# An antibody Fv against an HMA domain

The target is an HMA domain-containing protein from Verrucomicrobiota, possibly just one domain of it. The site spans several strands, neighbouring loops and part of a helix.

Target sequence: MKHHGFDELDLMIPELHDPEQEARAGAALRGISGIESVRFVTGGALVTYRADSVSKDEICHTLRQAGFRASTFQDSFSGATGVSSD

Starting Fv: VH: QVQLVETGGGLVQPGGSLRLSCEASEITIGPLIMTWVRQAPGKGLEWVSLIVGKRFSDLSDSLKGRFTVSRDNSKNTMNLEMNSLRAGDTAVYYCAREVSGRNYYSDVWGQGTTVTVSS VL: AIQLTQSPSSLSASVGDRVTITCQATHDYGDELNWYQQKPGKAPKLLIYDASKLQTGVPSRFSGSGFGTTFTFTISSLQPEDIATYFCHQVVGSRSIFGPGTKVEIK

Modelled complex:
């Protein structure tokens, strides 16, 4: 028996401020195998995904190709010092 | 069995402040989608605010600047800070858990806590 | 603005009657519409989700249908414990949008 879990990705997406932008972002993400759910808020989204099927880099890349700025709280590659982990 | 319990309601004067809490049992709030919904006496349901996962929140446009929603993972609670209260804020305040999937709906509701703003 | 309306605003019916409530949406979100029951003095309770799917534990006399902008909620045989206000609901973005409610009473 294998244990299956979903990882969560908090995405800041500044262009998300109306239903049309959410629909575009949602359509882009629905093309990715391994996305379990997407819950939008103003300026962001919570993405639940299977890490054995898709990476967070792939998710961000897909959104960027669709014309969205996308960054994560765990996206510390460019500024690891100074990021609060709590 | 998941249960939600709201606390912190009461009588307050106009211009006052109040802090509501929604405590979850049998489930950890941190990864959840949770809402505040209010109902004025004799009126319908009005969405107030939302927390999504660990870091996101949102509020009804009309309440921004007066209300703040947050979570406290150490107490497993969602909180609603209400400032500059006025008569129109008199309502029963409910918290609810939202199911995440293709569509969204609230499948668990608390019993509500009553806020009365009266001079 | 994204809104839901309901008709009628209230109704009175006899035990055993078929009751129908209509919800109209301003925007087409497919089958993304839910129905809640609120008994006097109680919290709302989910009855129907995705327009037509019955929540676990909800009696089969409750049903829903519709797609797009027009949705119908039906109680096939009204019971005394069904005295309540019924609300339709959609989630759009971060917001929950509720209909104004339909109050159901027994004659």
């Amino acid at each position: 028996m294998k244990h299956h879990g979903f990882d969560e990705l908090d995405l800041m997406i500044p262009e998300l401020h109306d239903p049309e932008q959410e629909a575009r972002a949602g359509a882009a993400l629905r093309g990715i195998s391994g996305i379990e759910s997407v819950r939008f808020v103003t300026g962001g989204a919570l993405v639940t995904y299977r890490a054995d099927s898709v990476s967070k880099d792939e998710i961000c890349h897909t959104l960027r190709q669709a014309g969205f700025r996308a960054s994560t709280f765990q996206d510390s590659f460019s500024g690891a010092t100074g990021v609060s982990s709590d | 069995q998941v249960q939600l319990v709201e606390t912190g309601g009461g009588l307050v004067q106009p211009g006052g402040s109040l802090r509501l809490s929604c405590e979850a049992s049998e489930i950890t709030i941190g990864p959840l989608i949770m809402t505040w919904v209010r109902q004025a006496p004799g009126k319908g349901l009005e969405w107030v605010s939302l927390i999504v996962g660990k870091r996101f929140s949102d509020l009804s446009d009309s309440l921004k600047g007066r209300f703040t929603v947050s979570r406290d993972n150490s107490k497993n609670t969602m909180n609603l800070e209400m400032n500059s209260l006025r008569a129109g804020d008199t309502a029963v305040y409910y918290c609810a858990r939202e199911v995440s999937g293709r569509n969204y709906y609230s499948d668990v509701w608390g019993q509500g806590t009553t806020v009365t703003v009266s001079s | 603005a994204i809104q839901l309306t309901q008709s009628p605003s209230s109704l009175s019916a006899s035990v055993g009657d078929r009751v129908t409530i209509t919800c109209q949406a301003t925007h087409d979100y497919g089958d993304e519409l839910n129905w809640y029951q609120q008994k006097p003095g109680k919290a709302p309770k989910l009855l129907i989700y995705d327009a037509s799917k019955l929540q676990t534990g909800v009696p089969s006399r409750f049903s829903g249908s519709g797609f797009g902008t027009t949705f119908t909620f039906t109680i096939s045989s009204l019971q005394p414990e069904d005295i309540a206000t019924y609300f339709c609901h959609q989630v759009v973005g971060s917001r929950s949008i509720f209909g104004p409610g339909t109050k159901v009473e027994i004659k």

All structures and binding effects here are computed, not measured. Numbering is sequential along each chain. Binder residues are marked heavy or light, and unmarked residues are the target's. Each round modifies the parent, the best design so far.

## CDR-H2 and the strand face

Round 1 combines heavy L50→Y, heavy V52→W and light G93→T. The predicted interaction suffers badly. In the parent, heavy L50 grazes R39 and V41, heavy V52 rests against both and L46, and the light G93 backbone hydrogen-bonds to R39. The variant has no reliable pose, perhaps because three larger side chains crowd this region.

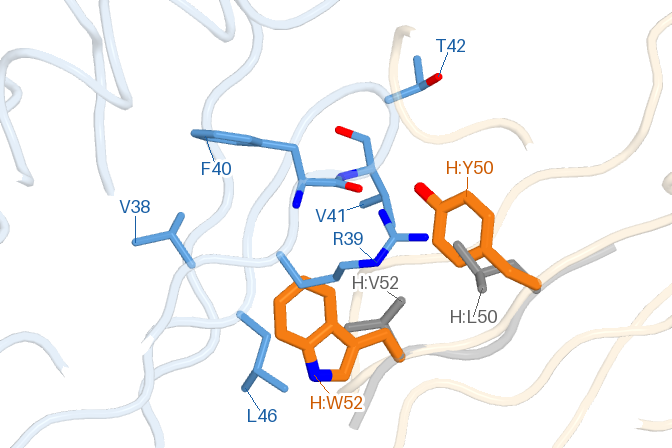
Heavy V52→W and L50→Y overlaid near target R39, V41 and L46, with old side chains gray, new ones orange and target residues blue. These views use one predicted model apiece and draw its polar contacts as dashes; only those that persist from model to model count as bonds in the text.

Round 2 makes heavy K54→S, R55→K and F56→V. According to the prediction, this variant binds far worse than the parent. Heavy K54 only brushes D10, but heavy R55 forms a salt bridge with it, and heavy F56 covers D10, L11, V41, G44 and A45. No dependable pose emerges. Losing the guanidinium and the ring together is a plausible cause.

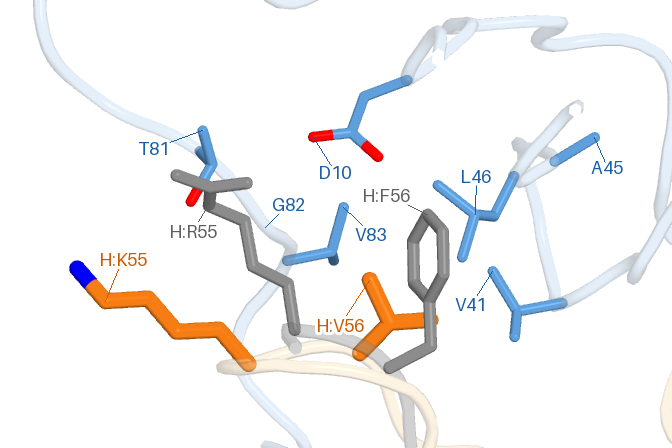
Heavy F56→V and R55→K beside target D10, V41 and A45.

## CDR-H1 and the neighbouring loops

In round 3, heavy I29→F renders the modelled binder stickier and is carried forward. Neither side chain touches the target steadily, so the effect seems indirect. Heavy P31 gains packing against L46, heavy E98 against R39 and heavy Y104 against V38, while heavy D58 loses a hydrogen bond to the T42 backbone.

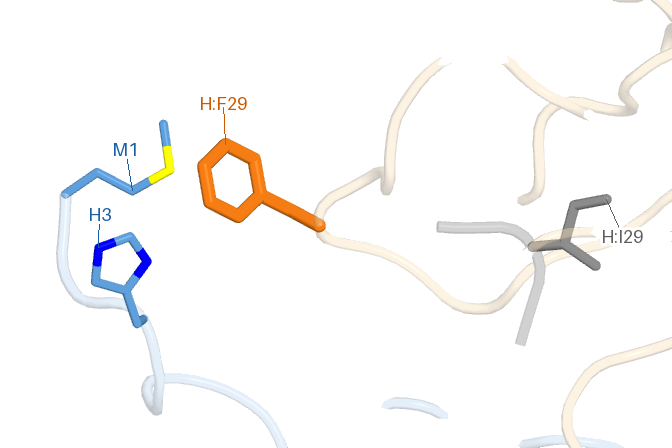
Heavy I29→F overlaid near target M1 and H3.

Round 4 tests heavy P31→R, and predicted binding worsens. Arginine forms a salt bridge with E8 but gives up proline's contact with L46. In this parent, an ion pair apparently does not repay the lost packing.

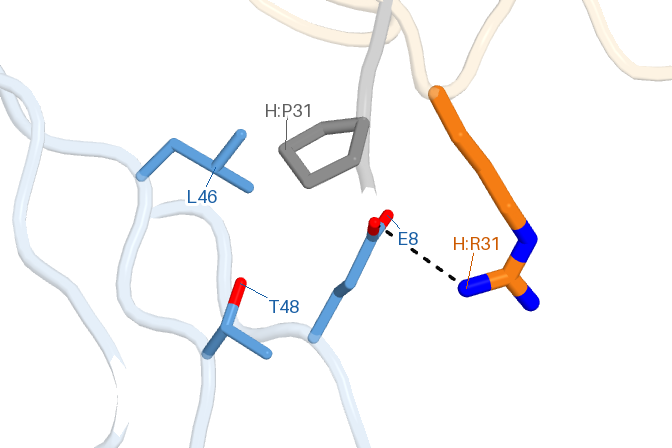
Heavy P31→R with target E8, L46 and T48.

Round 5 brings heavy F29→M, F56→Y and Y104→Q. The computed interaction suffers greatly, and the pose shifts. Heavy M29 merely grazes F6. Heavy Y56 keeps V41 but leaves D10, G44, A45 and F73, while heavy Q104 stays against R39 but loses tyrosine's hydrogen bonds to the V38 and F40 backbone. Two patches thin out together, so no single substitution can be blamed.

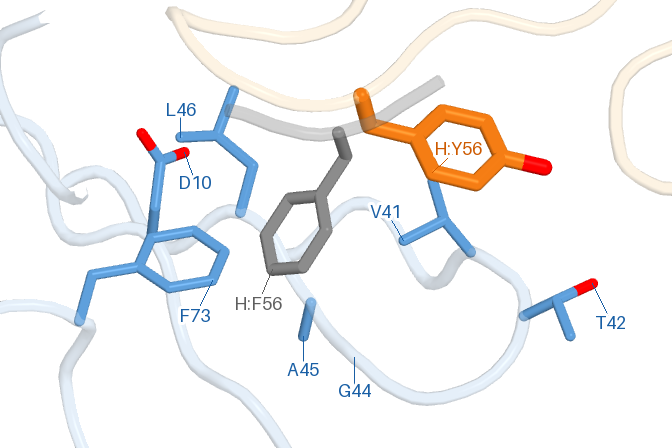
Heavy F56→Y with target D10, V41, G44 and F73.

Round 6 makes heavy G30→H, I33→W and S100→T, and the variant is predicted to bind far worse than the parent. Beforehand, heavy G30 skims E8, heavy I33 lies against R39, and heavy S100 skims S37 through R39. No trustworthy pose remains. Tryptophan may be too bulky beside R39, though it is not tested alone.

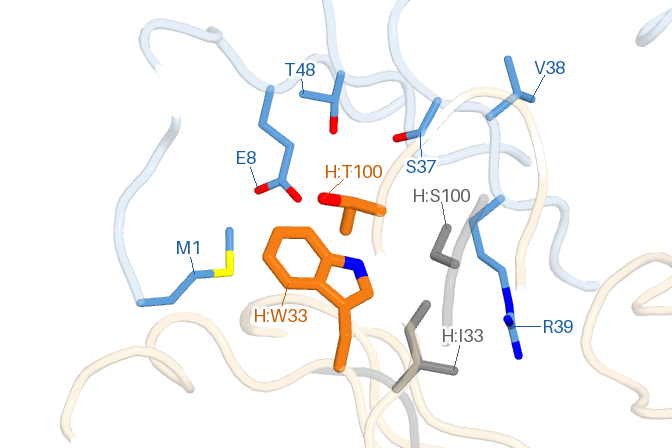
Heavy I33→W and S100→T near target S37, V38 and R39.

## CDR-L3 and the heavy contacts beside it

In round 7, heavy G53→N, heavy S100→L and light G93→L make the binder stickier in the model, and all three pass into the new parent. Heavy N53 hydrogen-bonds to E8, where glycine only brushed L46. Heavy L100 turns glancing contact into packing against S37 and R39. Light L93 keeps glycine's backbone hydrogen bonds to E22 and R39 and adds a side chain nestled among L16, H17, D18, E22, V41 and T42. Heavy F29 also reaches H4, and heavy P31 reaches T48. Filling unused space probably helps, but the credit cannot be divided.

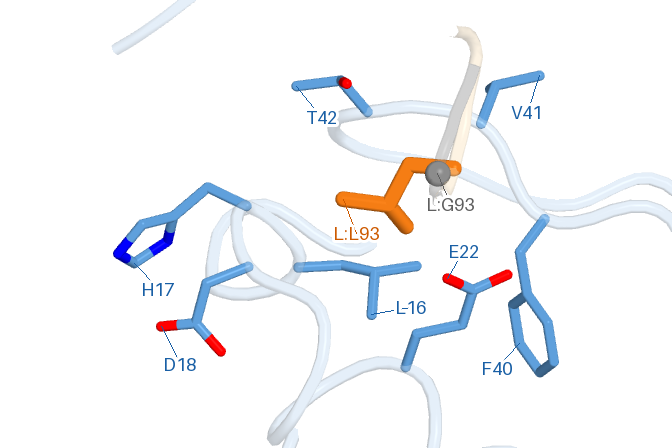
Light G93→L among target L16, H17, D18, E22, V41 and T42.

Round 8 returns to heavy P31→R, and predicted binding holds, leaving the parent in place. Packing against L46 and T48 gives way to the E8 salt bridge, and heavy N53 switches from E8 to D10. The contacts do not clearly explain why the trade costs less than in round 4.

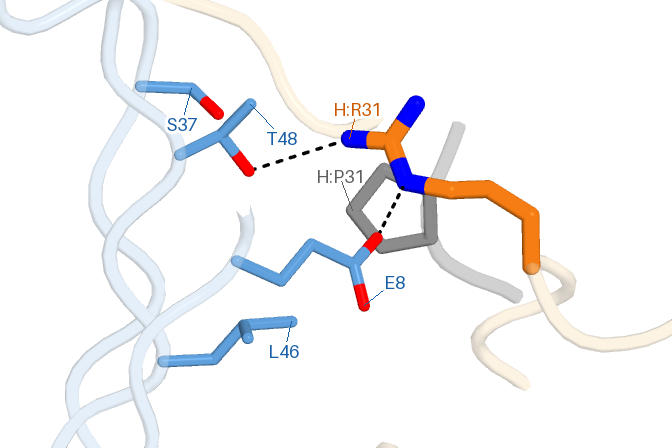
Heavy P31→R near target E8, S37, L46 and T48.

Round 9 combines heavy F56→S, heavy S57→Y and light S94→L. The modelled interaction suffers severely, with no reliable pose. The substitutions remove the broadly packed ring of heavy F56 and the hydroxyl of light S94, which in the parent hydrogen-bonds to the T42 backbone. Heavy S57 only grazes T81, and a ring there seems unable to compensate.

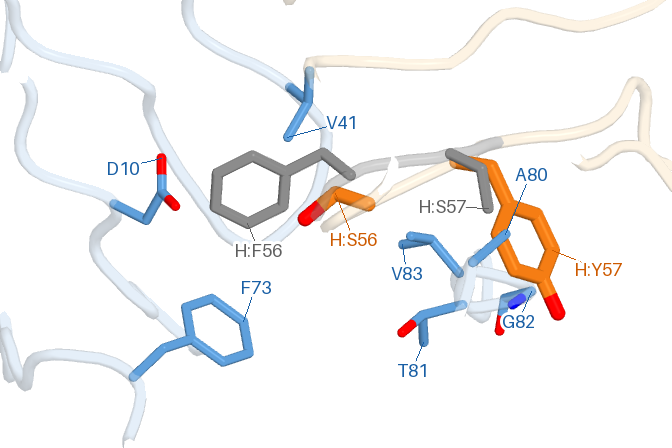
Heavy F56→S and S57→Y overlaid near target D10, V41, F73 and T81.

Round 10 makes light L93→F, which is predicted to bind worse than the parent. The ring keeps leucine's contacts and adds P19 and F40, and heavy D58 engages T42. However, heavy Y104 loses its V38 packing and F40 hydrogen bond, and heavy F29 leaves H4. The larger side chain may fit at its neighbours' expense.

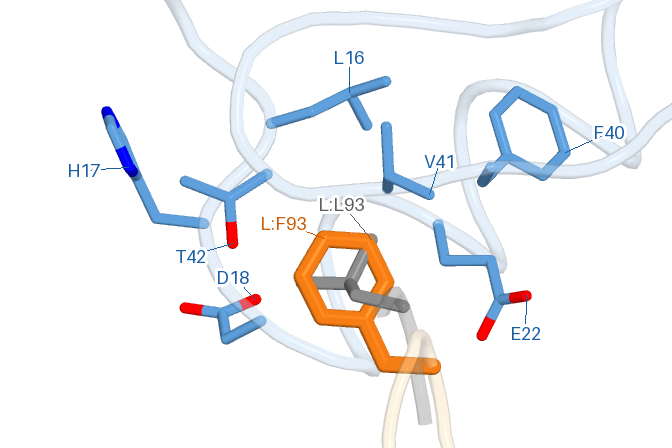
Light L93→F among target L16, H17, E22, F40 and V41.

## The rim of the heavy interface

In round 11, heavy G30→R, P31→R and V99→R leave the modelled binder about as sticky as the parent, which stays. Heavy R31 again trades L46 and T48 for the E8 salt bridge, and also touches D86. Heavy R30 loses glycine's faint E8 contact, and neither it nor heavy R99 finds a steady partner.

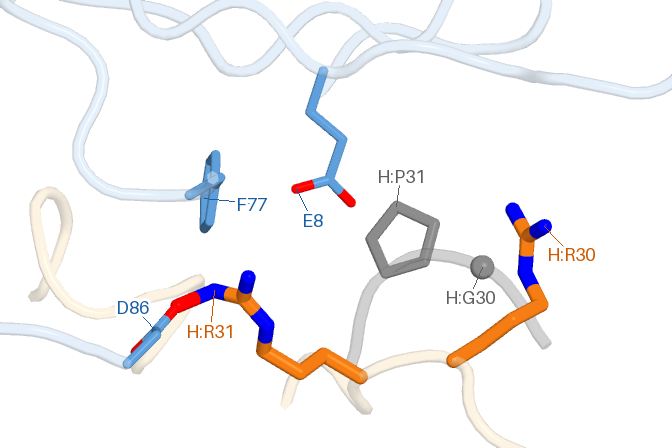
Heavy P31→R and G30→R overlaid near target E8, F77 and D86.

Round 12 tests heavy P31→R, K54→R and V99→R. Predicted binding holds, and none is kept. Heavy R31 pairs with E8 as before, while heavy positions 54 and 99 lack steady contact with either side chain. Extra arginines without partners appear to add nothing.

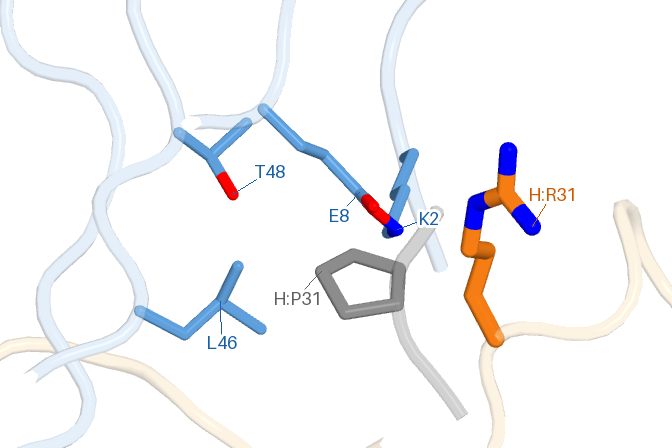
Heavy P31→R with target K2, E8, L46 and T48.

Round 13 makes heavy S57→F. The computed interaction is essentially unaffected, so the parent stays. Serine brushes T81, whereas the ring finds no lasting contact. This tolerance hints that round 9's loss comes from its other substitutions.

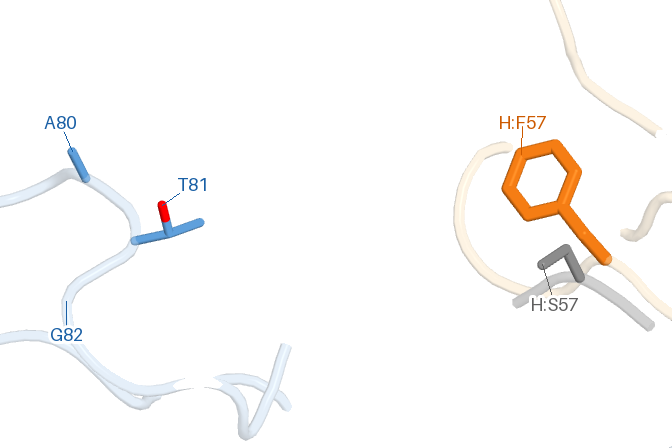
Heavy S57→F near target A80, T81 and G82.

## The stretch from V38 to T42

Round 14 combines heavy V52→G, heavy D58→E and light S94→K, and the variant is predicted to bind far worse than the parent. Heavy G52 hardly reaches L46, which valine packs against. Heavy E58 turns a faint T42 contact into hydrogen bonds, and light K94 swaps its T42 bond for a backbone bond to R39. The pose shifts, costing heavy P31 its L46 packing and heavy R55 its D10 packing, which may outweigh the new bonds.

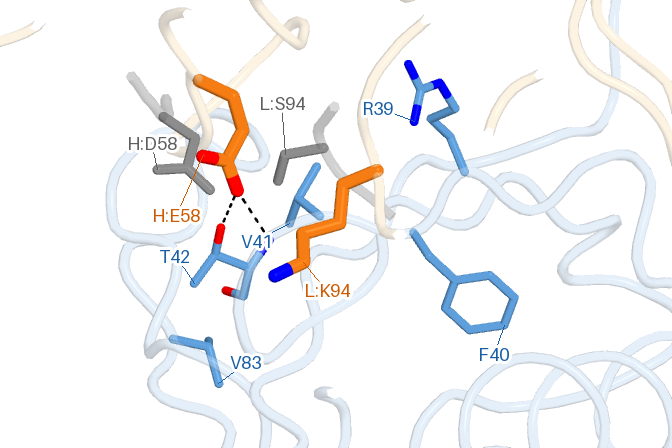
Light S94→K and heavy D58→E near target R39, V41 and T42.

In round 15, heavy Y104→I makes the modelled binder no more or less sticky, and is not kept. Isoleucine still lies against R39 but loses V38 packing and the hydrogen bonds to the V38 and F40 backbone. Those bonds appear dispensable, perhaps offset by heavy L50 packing against R39 and heavy F56 against L11.

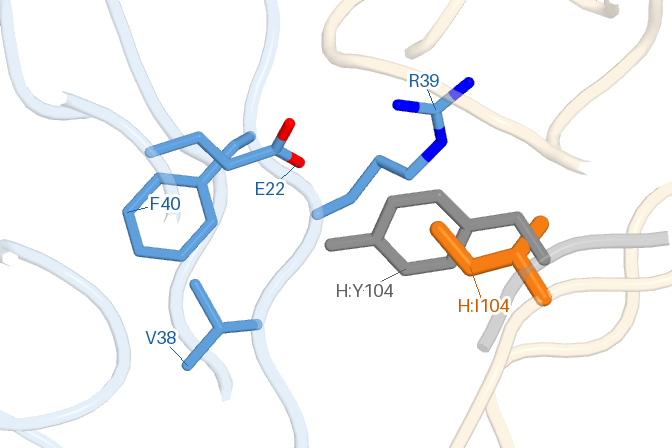
Heavy Y104→I beside target V38, R39 and F40.

## What the target wants

The best design is round 7's, carrying heavy I29→F, G53→N and S100→L with light G93→L. It is predicted to bind far better than the start, in a confidently modelled pose.

Final Fv: VH: QVQLVETGGGLVQPGGSLRLSCEASEITFGPLIMTWVRQAPGKGLEWVSLIVNKRFSDLSDSLKGRFTVSRDNSKNTMNLEMNSLRAGDTAVYYCAREVLGRNYYSDVWGQGTTVTVSS VL: AIQLTQSPSSLSASVGDRVTITCQATHDYGDELNWYQQKPGKAPKLLIYDASKLQTGVPSRFSGSGFGTTFTFTISSLQPEDIATYFCHQVVLSRSIFGPGTKVEIK

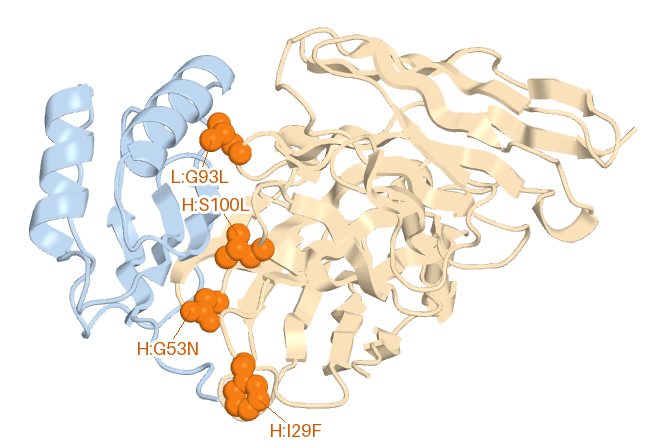
The final complex, with the target pale blue, the binder pale orange and changed side chains as orange spheres.

The predictions favor surrounding R39 with aliphatic side chains at heavy 33 and 100 and an acidic partner at heavy 98. Heavy 104 accepts tyrosine or isoleucine. Around D10 and F73, they favor keeping heavy R55 and F56, although these are only ever changed in groups. Compact heavy P31 and V52 cover L46, and heavy N53 offers E8 a hydrogen bond. Phenylalanine is preferred to isoleucine at heavy 29. Light 93 suits leucine over phenylalanine, beside a small hydrogen-bonding serine at light 94.

The predictions give no reward for extra arginines at the rim. They also argue against combinations that crowd R39 with large rings, replace heavy F56 or remove heavy V52's side chain.